# Side-chain chemistry at an antibody interface with PPT2

The site on human lysosomal thioesterase PPT2 posed a mixed chemical problem: a binder had to cover exposed aromatic and aliphatic side chains while accommodating the glutamates and arginines around them. Substitutions in an antibody Fv were tried against this surface, each trial starting from the best design so far, termed the working design. All structures and changes in binding described here were computational predictions, not experimental observations.

Target sequence: SYKPVIVVHGLFDSSYSFRHLLEYINETHPGTVVTVLDLFDGRESLRPLWEQVQGFREAVVPIMAKAPQGVHLICYSQGGLVCRALLSVMDDHNVDSFISLSSPQMGQYGDTDYLKWLFPTSMRSNLYRICYSPWGQEFSICNYWHDPHHDDLYLNASSFLALINGERDHPNATVWRKNFLRVGHLVLIGGPDDGVITPWQSSFFGFYDANETVLEMEEQLVYLRDSFGLKTLLARGAIVRCPMAGISHTAWHSNRTLYETCIEPWLS

Starting Fv: VH: QVQLVQSGAEVKKPGSSVKVSCKASGGTFSDYAISWVRQAPGQGLEYLGYIIPIFGTAKYNEKFKGRVTITADKSTSTAYMELSSLRSEDTAVYYCARGPGWSDFWEGYFDYWGQGTMVTVSS VL: DVVMTQSPLSLPVTLGQPASISCRSSQSLVYRDGNTYLYWFQQRPGQSPRRLIYKVSNRDSGVPDRFSGSGSGTDFTLKISRVEAEDVGVYYCMQGTHWPYTFGQGTKLEIK

Modelled complex:
Amino acid sequence: SYKPVIVVHGLFDSSYSFRHLLEYINETHPGTVVTVLDLFDGRESLRPLWEQVQGFREAVVPIMAKAPQGVHLICYSQGGLVCRALLSVMDDHNVDSFISLSSPQMGQYGDTDYLKWLFPTSMRSNLYRICYSPWGQEFSICNYWHDPHHDDLYLNASSFLALINGERDHPNATVWRKNFLRVGHLVLIGGPDDGVITPWQSSFFGFYDANETVLEMEEQLVYLRDSFGLKTLLARGAIVRCPMAGISHTAWHSNRTLYETCIEPWLS
Amino acid sequence: QVQLVQSGAEVKKPGSSVKVSCKASGGTFSDYAISWVRQAPGQGLEYLGYIIPIFGTAKYNEKFKGRVTITADKSTSTAYMELSSLRSEDTAVYYCARGPGWSDFWEGYFDYWGQGTMVTVSS
Amino acid sequence: DVVMTQSPLSLPVTLGQPASISCRSSQSLVYRDGNTYLYWFQQRPGQSPRRLIYKVSNRDSGVPDRFSGSGSGTDFTLKISRVEAEDVGVYYCMQGTHWPYTFGQGTKLEIK
């Protein structure tokens, strides 16, 4: 039988968005128990990411306990950050495949309709004034906002991303790295036509330098220092990169070719 | 221009509850938290908590230990504060205030106040 | 909770003379973003509080230039260069850096 699959949704999202993904899994892996976590839906997805991590942790514990041979995570968009933090804080997780589906793993520096709805008078060049304030850090989008032109503010004020990336000192950083390294595979999915994740290479742990030139994962300080285990995972052959062009942000979980190419092989 | 208009004065018996309203006009209601602050007679200001209307959920000063409930109705641009299990020491003027918020972020921090609602708790 | 301590608590002042109000916090009010979330409010008799100064030294629109704020870290001052009759009331400092937000005890300004 197949390992259970746990699905974690993204910003302004809900469990209904994954009905096609569920259908694909049922067709290729019949009998697989798939749980789409119905937490922090819609506007609740704007809550601080550490609150979301705590809530999702409570939900996954009984699922993992019933599956001692392991589970898989499929985590979409903002949900991929929730899942990565979850794997760091749980010393008892049994995740084999962590499938990150177009997630802003190194942060976000792009205007979106969601940001304009929340901050209607601000442009990406000005959002650092909001996002790095105490008020801004109460919103999930700001927890992974990464302005390459104000990196000092990011490093000092980010309450989430700078911590889970090991870019700011934290007493638990060594334990978090150890826990994250228990994962069997890290499957990174994304592509240039996503239209929301900016830069799209954030889904592969790439990000802008101060000139907005994208540096790939292996050029990032967090990789070179192995701050949370990326270099170790790559050396083990545990990182799978699966880029795919032609897919918009809302279509990643409803594209059969993407599922068959990038997801299906990892659902043992 | 932003205005915060509160409901009228209330006289309550100990053990009951009171619900004070705060109607916002002249601005974008969802852009700002609505905060609640009280002032007992002859005393200073004490912060109760706020609501973020976009979430519909609130953050509270632990001092009030679940006696206070703050809600918002976006359709009417109105925030509410309900204080339960009233005691005589809850006699105070209750103010709503705008902020924190989005314009020049911390500049919108309590920049507009309601007129106040006197709540008297007596037997 | 961060304790905000004002001095003096009562401030009788002659019209036209300067006034100075001190506010001290039990912790630094400098947030990780480099900003200091220290505010000053005026409450005239029988009225709601009115914000005068935001983030230490910035006057709100419509606040006379005789009001000024200064300070850093844990020590802050509100100054009125020439007290006028309309300045009678209670002045509060407030911090917005640490949850829960807290106010000083107030300084009652009176005309001698």
């Amino acid at each position: 039988s197949y390992k259970p699959v746990i699905v974690v949704h993204g910003l302004f999202d809900s469990s209904y968005s994954f009905r096609h993904l569920l259908e694909y899994i049922n067709e290729t892996h019949p009998g697989t128990v798939v749980t789409v976590l119905d937490l922090f839906d819609g506007r609740e997805s704007l809550r601080p990411l550490w609150e979301q991590v705590q809530g999702f942790r409570e939900a996954v514990v009984p699922i993992m306990a019933k599956a001692p041979q392991g589970v898989h995570l499929i985590c979409y968009s903002q949900g991929g950050l929730v899942c990565r933090a979850l794997l760091s804080v749980m010393d008892d997780h049994n995740v084999d495949s962590f499938i990150s589906l177009s997630s802003p793993q190194m942060g976000q520096y792009g205007d979106t309709d969601y940001l304009k709805w929340l901050f209607p008078t601000s442009m990406r060049s000005n959002l650092y004034r909001i996002c790095y304030s105490p008020w801004g850090q109460e919103f999930s989008i700001c927890n992974y906002w990464h302005d390459p032109h104000h990196d000092d503010l990011y490093l000092n004020a980010s309450s989430f991303l700078a911590l889970i990336n090991g870019e700011r000192d934290h007493p638990n950083a060594t334990v978090w790295r150890k826990n994250f390294l228990r994962v069997g595979h890290l499957v990174l999915i994304g592509g240039p036509d996503d239209g929301v994740i900016t830069p799209w290479q954030s889904s592969f742990f790439g990000f802008y330098d101060a000139n907005e030139t994208v540096l790939e994962m292996e050029e990032q300080l967090v990789y070179l220092r192995d701050s949370f285990g990326l270099k170790t995972l790559l050396a083990r052959g545990a990182i799978v990169r699966c880029p795919m062009a032609g897919i918009s942000h809302t279509a990643w979980h409803s594209n059969r070719t993407l599922y068959e190419t990038c997801i299906e092989p990892w659902l043992s | 221009q932003v205005q915060l208009v509160q409901s009228g004065a209330e006289v309550k018996k100990p053990g009951s509850s009171v619900k004070v309203s705060c109607k916002a006009s002249g601005g974008t209601f969802s852009d700002y938290a609505i905060s609640w602050v009280r002032q007992a007679p002859g005393q200073g200001l004490e912060y109760l908590g706020y609501i973020i209307p976009i979430f519909g959920t609130a953050k509270y000063n632990e001092k009030f230990k679940g006696r206070v409930t703050i809600t918002a109705d976006k359709s009417t641009s109105t925030a509410y504060m309900e204080l339960s299990s009233l005691r005589s020491e809850d006699t105070a003027v209750y103010y709503c205030a705008r902020g924190p918020g989005w314009s020049d972020f911390w500049e919108g921090y309590f920049d507009y106040w309601g007129q106040g609602t006197m709540v008297t708790v007596s037997s | 909770d961060v304790v905000m301590t004002q001095s003096p608590l009562s401030l009788p002042v002659t019209l036209g003379q300067p006034a100075s109000i001190s506010c001290r916090s039990s912790q630094s009010l400098v947030y990780r973003d480099g900003n200091t979330y220290l505010y000053w409010f005026q409450q005239r008799p029988g009225q709601s509080p009115r914000r005068l100064i935001y983030k230490v030294s910035n006057r709100d629109s419509g606040v006379p230039d005789r009001f000024s704020g200064s300070g850093s870290g844990t020590d802050f001052t509100l100054k009125i260069s020439r007290v006028e009759a309309e300045d009678v009331g209670v002045y509060y400092c407030m911090q917005g850096t640490h949850w829960p937000y807290t106010f000083g005890q107030g300084t009652k300004l009176e005309i001698k």

The prefixes H: and L: mark the binder's heavy and light chains, and unprefixed residues belong to PPT2. Numbering is sequential along each chain and follows no antibody scheme.

## The aromatic centre and its flanks

Initially, the heavy-chain loops gathered around target W135 and F139, while CDR-L1 lay against S133 and P134.

Trial 1, H:K59→R + H:W102→F, left predicted binding about the same. In CDR-H2, arginine preserved lysine's salt bridge to E138. In CDR-H3, the smaller phenylalanine kept F119 and F139 but exchanged I130 and W135 for L118. Neither substitution was adopted.

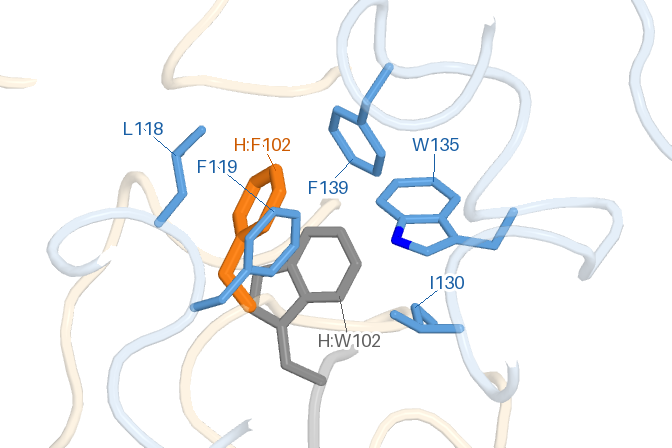
H:W102→F, with the old side chain in gray, the new one in orange, and target L118, F119, I130, W135 and F139 in blue. These views use one predicted model apiece and draw its polar contacts as dashes; only those that persist from model to model count as bonds in the text.

In trial 2, H:T57→I + H:W102→F had a large positive predicted effect, and both entered the working design. Threonine in CDR-H2 had lacked a stable partner, whereas isoleucine reached L46. The phenylalanine retained the tryptophan's contacts with F119, I130, W135 and F139, and its backbone hydrogen-bonded to S122. Since it had brought no gain in its previous pairing, nonpolar burial against L46 was the likelier cause, although neither substitution was tested alone.

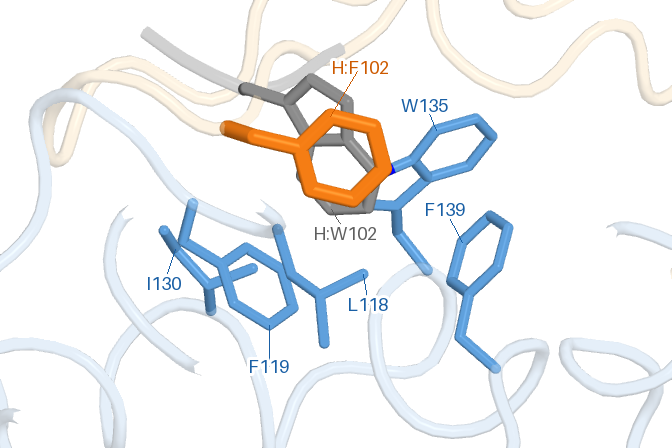
H:W102→F among target L118, F119, I130, W135 and F139.

Trial 3, H:K59→R + H:S103→T, gave a poorer predicted binder and was discarded. The E138 salt bridge persisted. In CDR-H3, serine had only grazed T121 and S122, while threonine rested against T121 and formed a backbone hydrogen bond to it. These added contacts did not explain the decline.

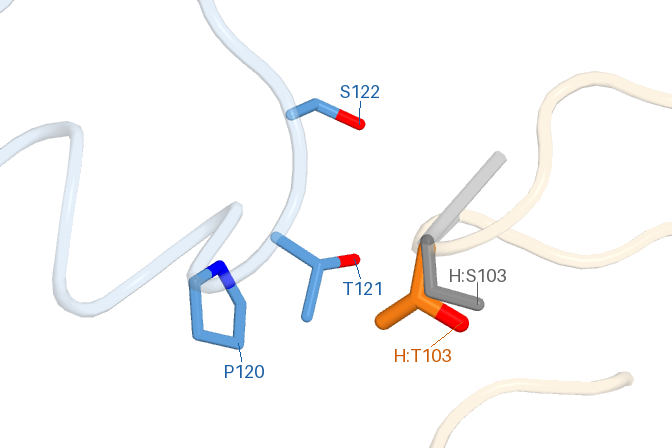
H:S103→T beside target P120, T121 and S122.

With H:I57→T + L:K55→E in trial 4, the modelled interaction became far weaker, and the pair was rejected. Threonine gave up L46, and H:A33 and H:Y50 lost their contacts with W135. The CDR-L2 position had no lasting target contact with either charge. This supported a role for the isoleucine, though an indirect effect of the charge reversal remained possible.

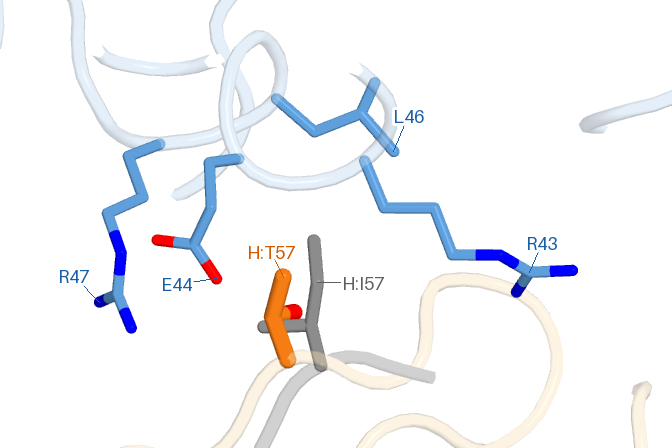
H:I57→T near target R43, E44, L46 and R47.

## The P120 loop and the W135 face

Trial 5, H:D31→Y + L:G96→A, was predicted to improve binding, and both substitutions were carried forward. Aspartate in CDR-H1 had scarcely reached P120 and T121, whereas tyrosine lay against P120. Aromatic rings pair well with proline, which offered a plausible explanation. The CDR-L3 position only brushed P134 before and after, but a contribution from alanine could not be excluded.

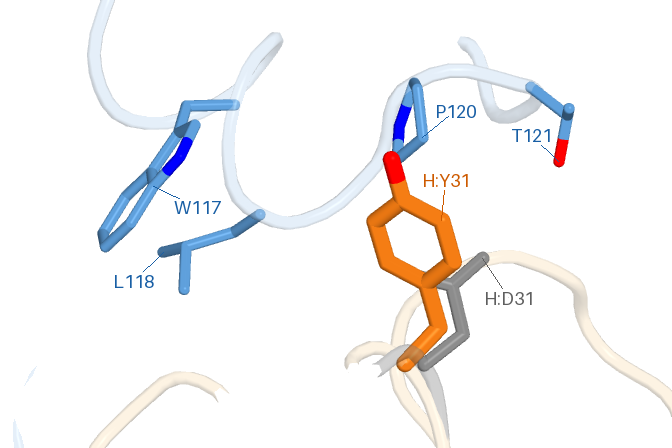
H:D31→Y with target W117, L118, P120 and T121.

Trial 6, H:Y31→D + H:P100→L + L:A96→G, scored far below the working design and was dropped. The P120 contact disappeared. Leucine in CDR-H3 still met W135, as proline had, but H:A33 and H:Y50 no longer did. Removing proline's backbone constraint may have disturbed this face, an effect confounded with the two reversions.

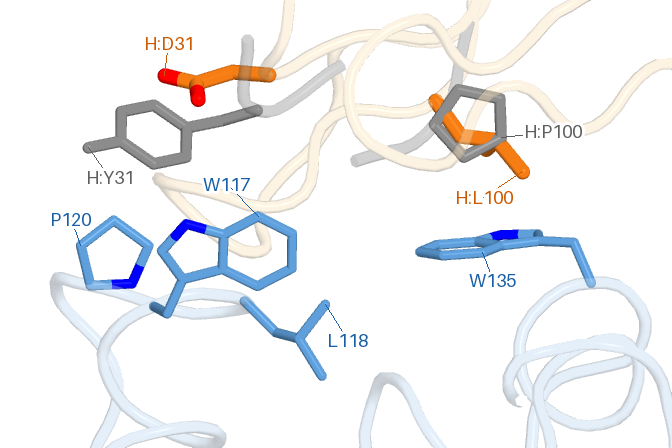
H:Y31→D + H:P100→L with target W117, L118, P120 and W135.

## CDR-H2 and the neighbouring loops

In trial 7, H:K59→R + L:W99→R had an essentially neutral predicted effect and was not retained. The CDR-L3 arginine, replacing a tryptophan with no stable partner, formed a salt bridge to E138. H:R59 turned from E138 to E51 and P48, close to the positive R47. Repulsion there, or the cost of desolvating charges, may have offset the extra pairing.

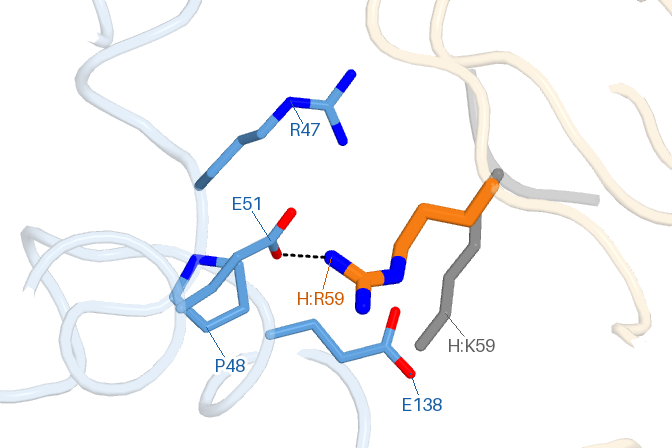
H:K59→R among target R47, P48, E51 and E138.

Trial 8, H:I54→M + H:K59→R, scored level with the working design, which stayed in place. Methionine in CDR-H2 reproduced isoleucine's contact with W117 and its backbone hydrogen bond to R43, while arginine maintained the bridge to E138. Both appeared to be equivalent exchanges.

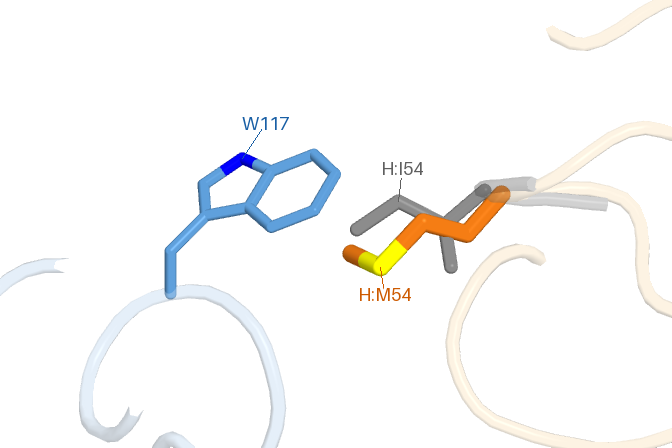
H:I54→M beside target W117.

The predicted effect of H:Y50→W + H:S103→T in trial 9 was slightly positive, and both were kept. Tyrosine in CDR-H2 had contacted W135, and the larger indole spanned both W135 and F139. Threonine, like serine, made only glancing contact with T121. Broader aromatic coverage seemed the more probable source of the gain, particularly as threonine had been part of an unfavorable pair in trial 3.

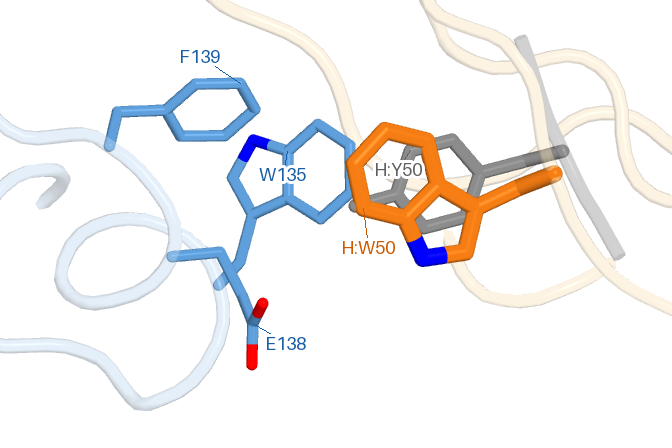
H:Y50→W with target W135, E138 and F139.

Trial 10, H:I54→M + H:F105→Y + L:W99→R, made no appreciable difference to modelled binding and was set aside. Methionine engaged W117 more closely, and L:R99 paired with E138. In CDR-H3, however, tyrosine lost the phenylalanine's contacts with R129 and I130, so gains and losses may have cancelled.

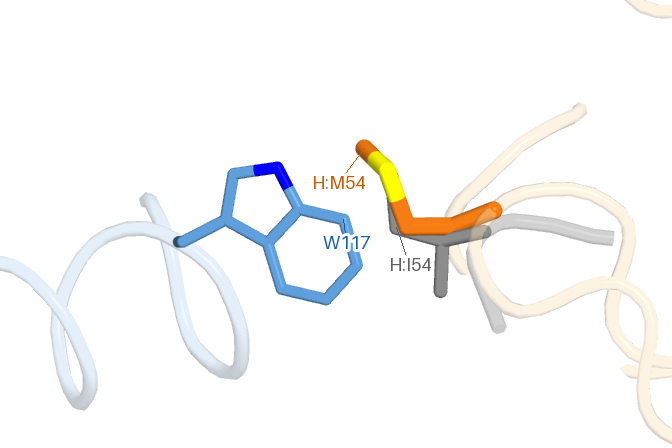
H:I54→M and the target's W117.

In trial 11, H:K59→R + L:G34→A + L:W99→R yielded a comparable predicted binder, leaving the working design unchanged. L:R99 bridged to both E51 and E138, while H:R59 again left E138 for E51 and approached R47. The CDR-L1 position stayed out of steady contact. The arginines seemed to redistribute charge pairing without net benefit.

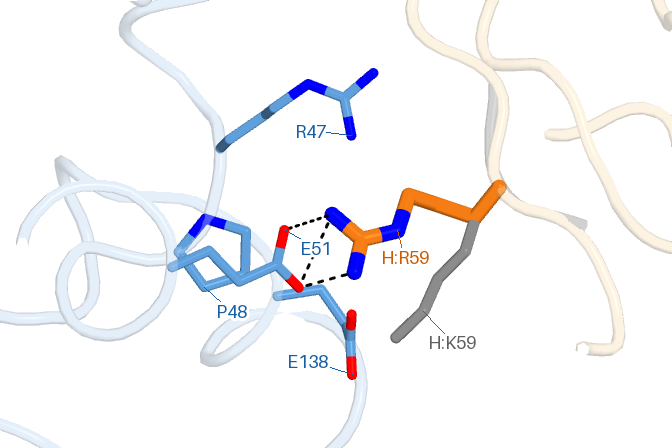
H:K59→R near target R47, P48, E51 and E138.

Trial 12, H:Y31→L + H:W50→Y + H:F102→Y, was predicted to impair binding severely and was rejected. Leucine met F119 instead of P120, and H:Y50 lost F139 and only skimmed W135. H:Y102 kept F119 and I130 and gained M123, but left W135 and F139, perhaps because its hydroxyl was poorly suited to that nonpolar environment. Weaker coverage of the aromatic centre was a likely cause, though no single substitution could be blamed.

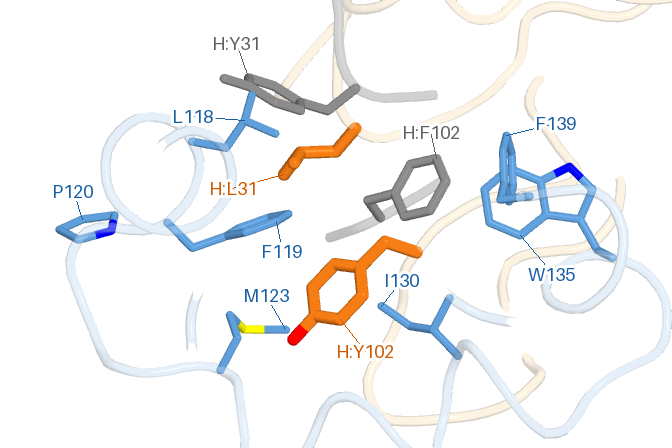
H:Y31→L + H:F102→Y among target F119, P120, M123, I130, W135 and F139.

The modelled interaction was little altered by H:I54→M + H:K59→R + L:G34→A in trial 13, and none was adopted. Methionine firmed up a marginal contact with W117, arginine kept the E138 salt bridge without lysine's close packing, and alanine found no target partner.

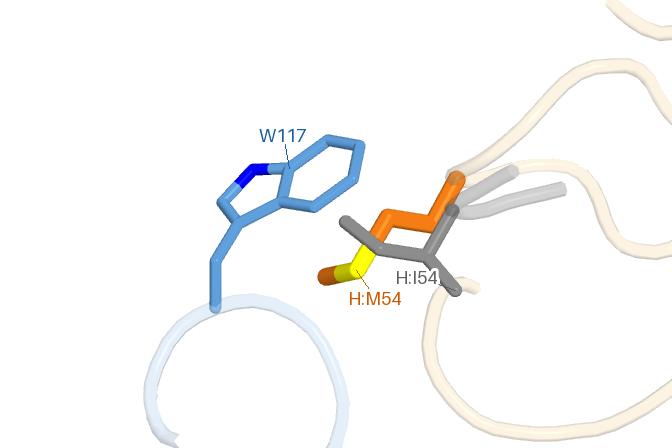
H:I54→M next to target W117.

Trial 14, H:I54→M + H:K59→R, scored about the same as the working design and was not kept. The closer W117 contact and the E138 bridge recurred without the light-chain alanine, suggesting that it had masked no benefit.

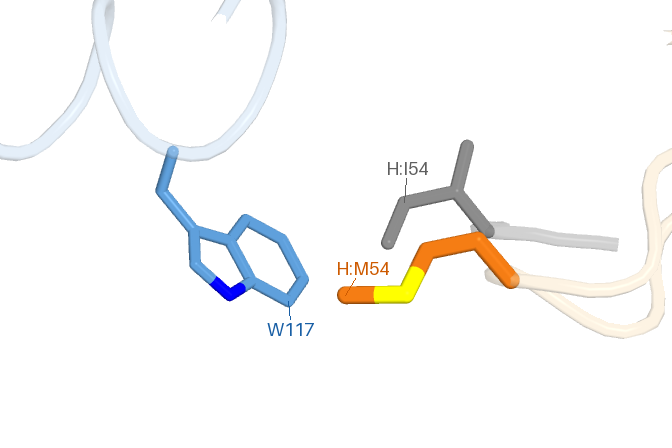
H:I54→M shown with target W117.

## What the site favored

The best design emerged from trial 9 and was a far better predicted binder than the starting Fv. It carried H:D31→Y + H:Y50→W + H:T57→I + H:W102→F + H:S103→T + L:G96→A.

Final Fv: VH: QVQLVQSGAEVKKPGSSVKVSCKASGGTFSYYAISWVRQAPGQGLEYLGWIIPIFGIAKYNEKFKGRVTITADKSTSTAYMELSSLRSEDTAVYYCARGPGFTDFWEGYFDYWGQGTMVTVSS VL: DVVMTQSPLSLPVTLGQPASISCRSSQSLVYRDGNTYLYWFQQRPGQSPRRLIYKVSNRDSGVPDRFSGSGSGTDFTLKISRVEAEDVGVYYCMQATHWPYTFGQGTKLEIK

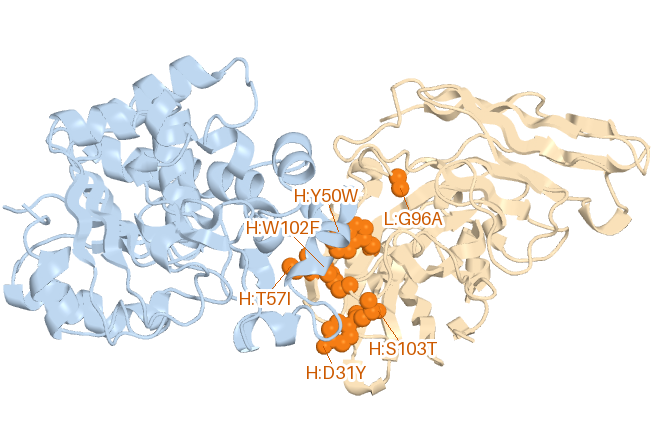
The final complex, with PPT2 in pale blue, the binder in pale orange, and side chains that differ from the start as orange spheres.

The predictions favored nonpolar coverage of W135 and F139 by aromatic H:W50 and H:F102 and aliphatic H:I52, with compact H:A33 and H:P100 against W135. At the flanks, they favored a branched hydrophobe, H:I57, on L46 and an aromatic ring, H:Y31, on P120. L:Y31 and L:Y37 covered P134, and H:K59 supplied a positive partner for E138. These preferences were inferred from combined substitutions, and the value of H:T103 and L:A96 remained unresolved.

Extra arginines near E138 and methionine beside W117 offered no predicted advantage. The combinations to avoid were those that put a polar residue back in place of H:I57, removed the ring from P120, or loosened the packing around W135 and F139.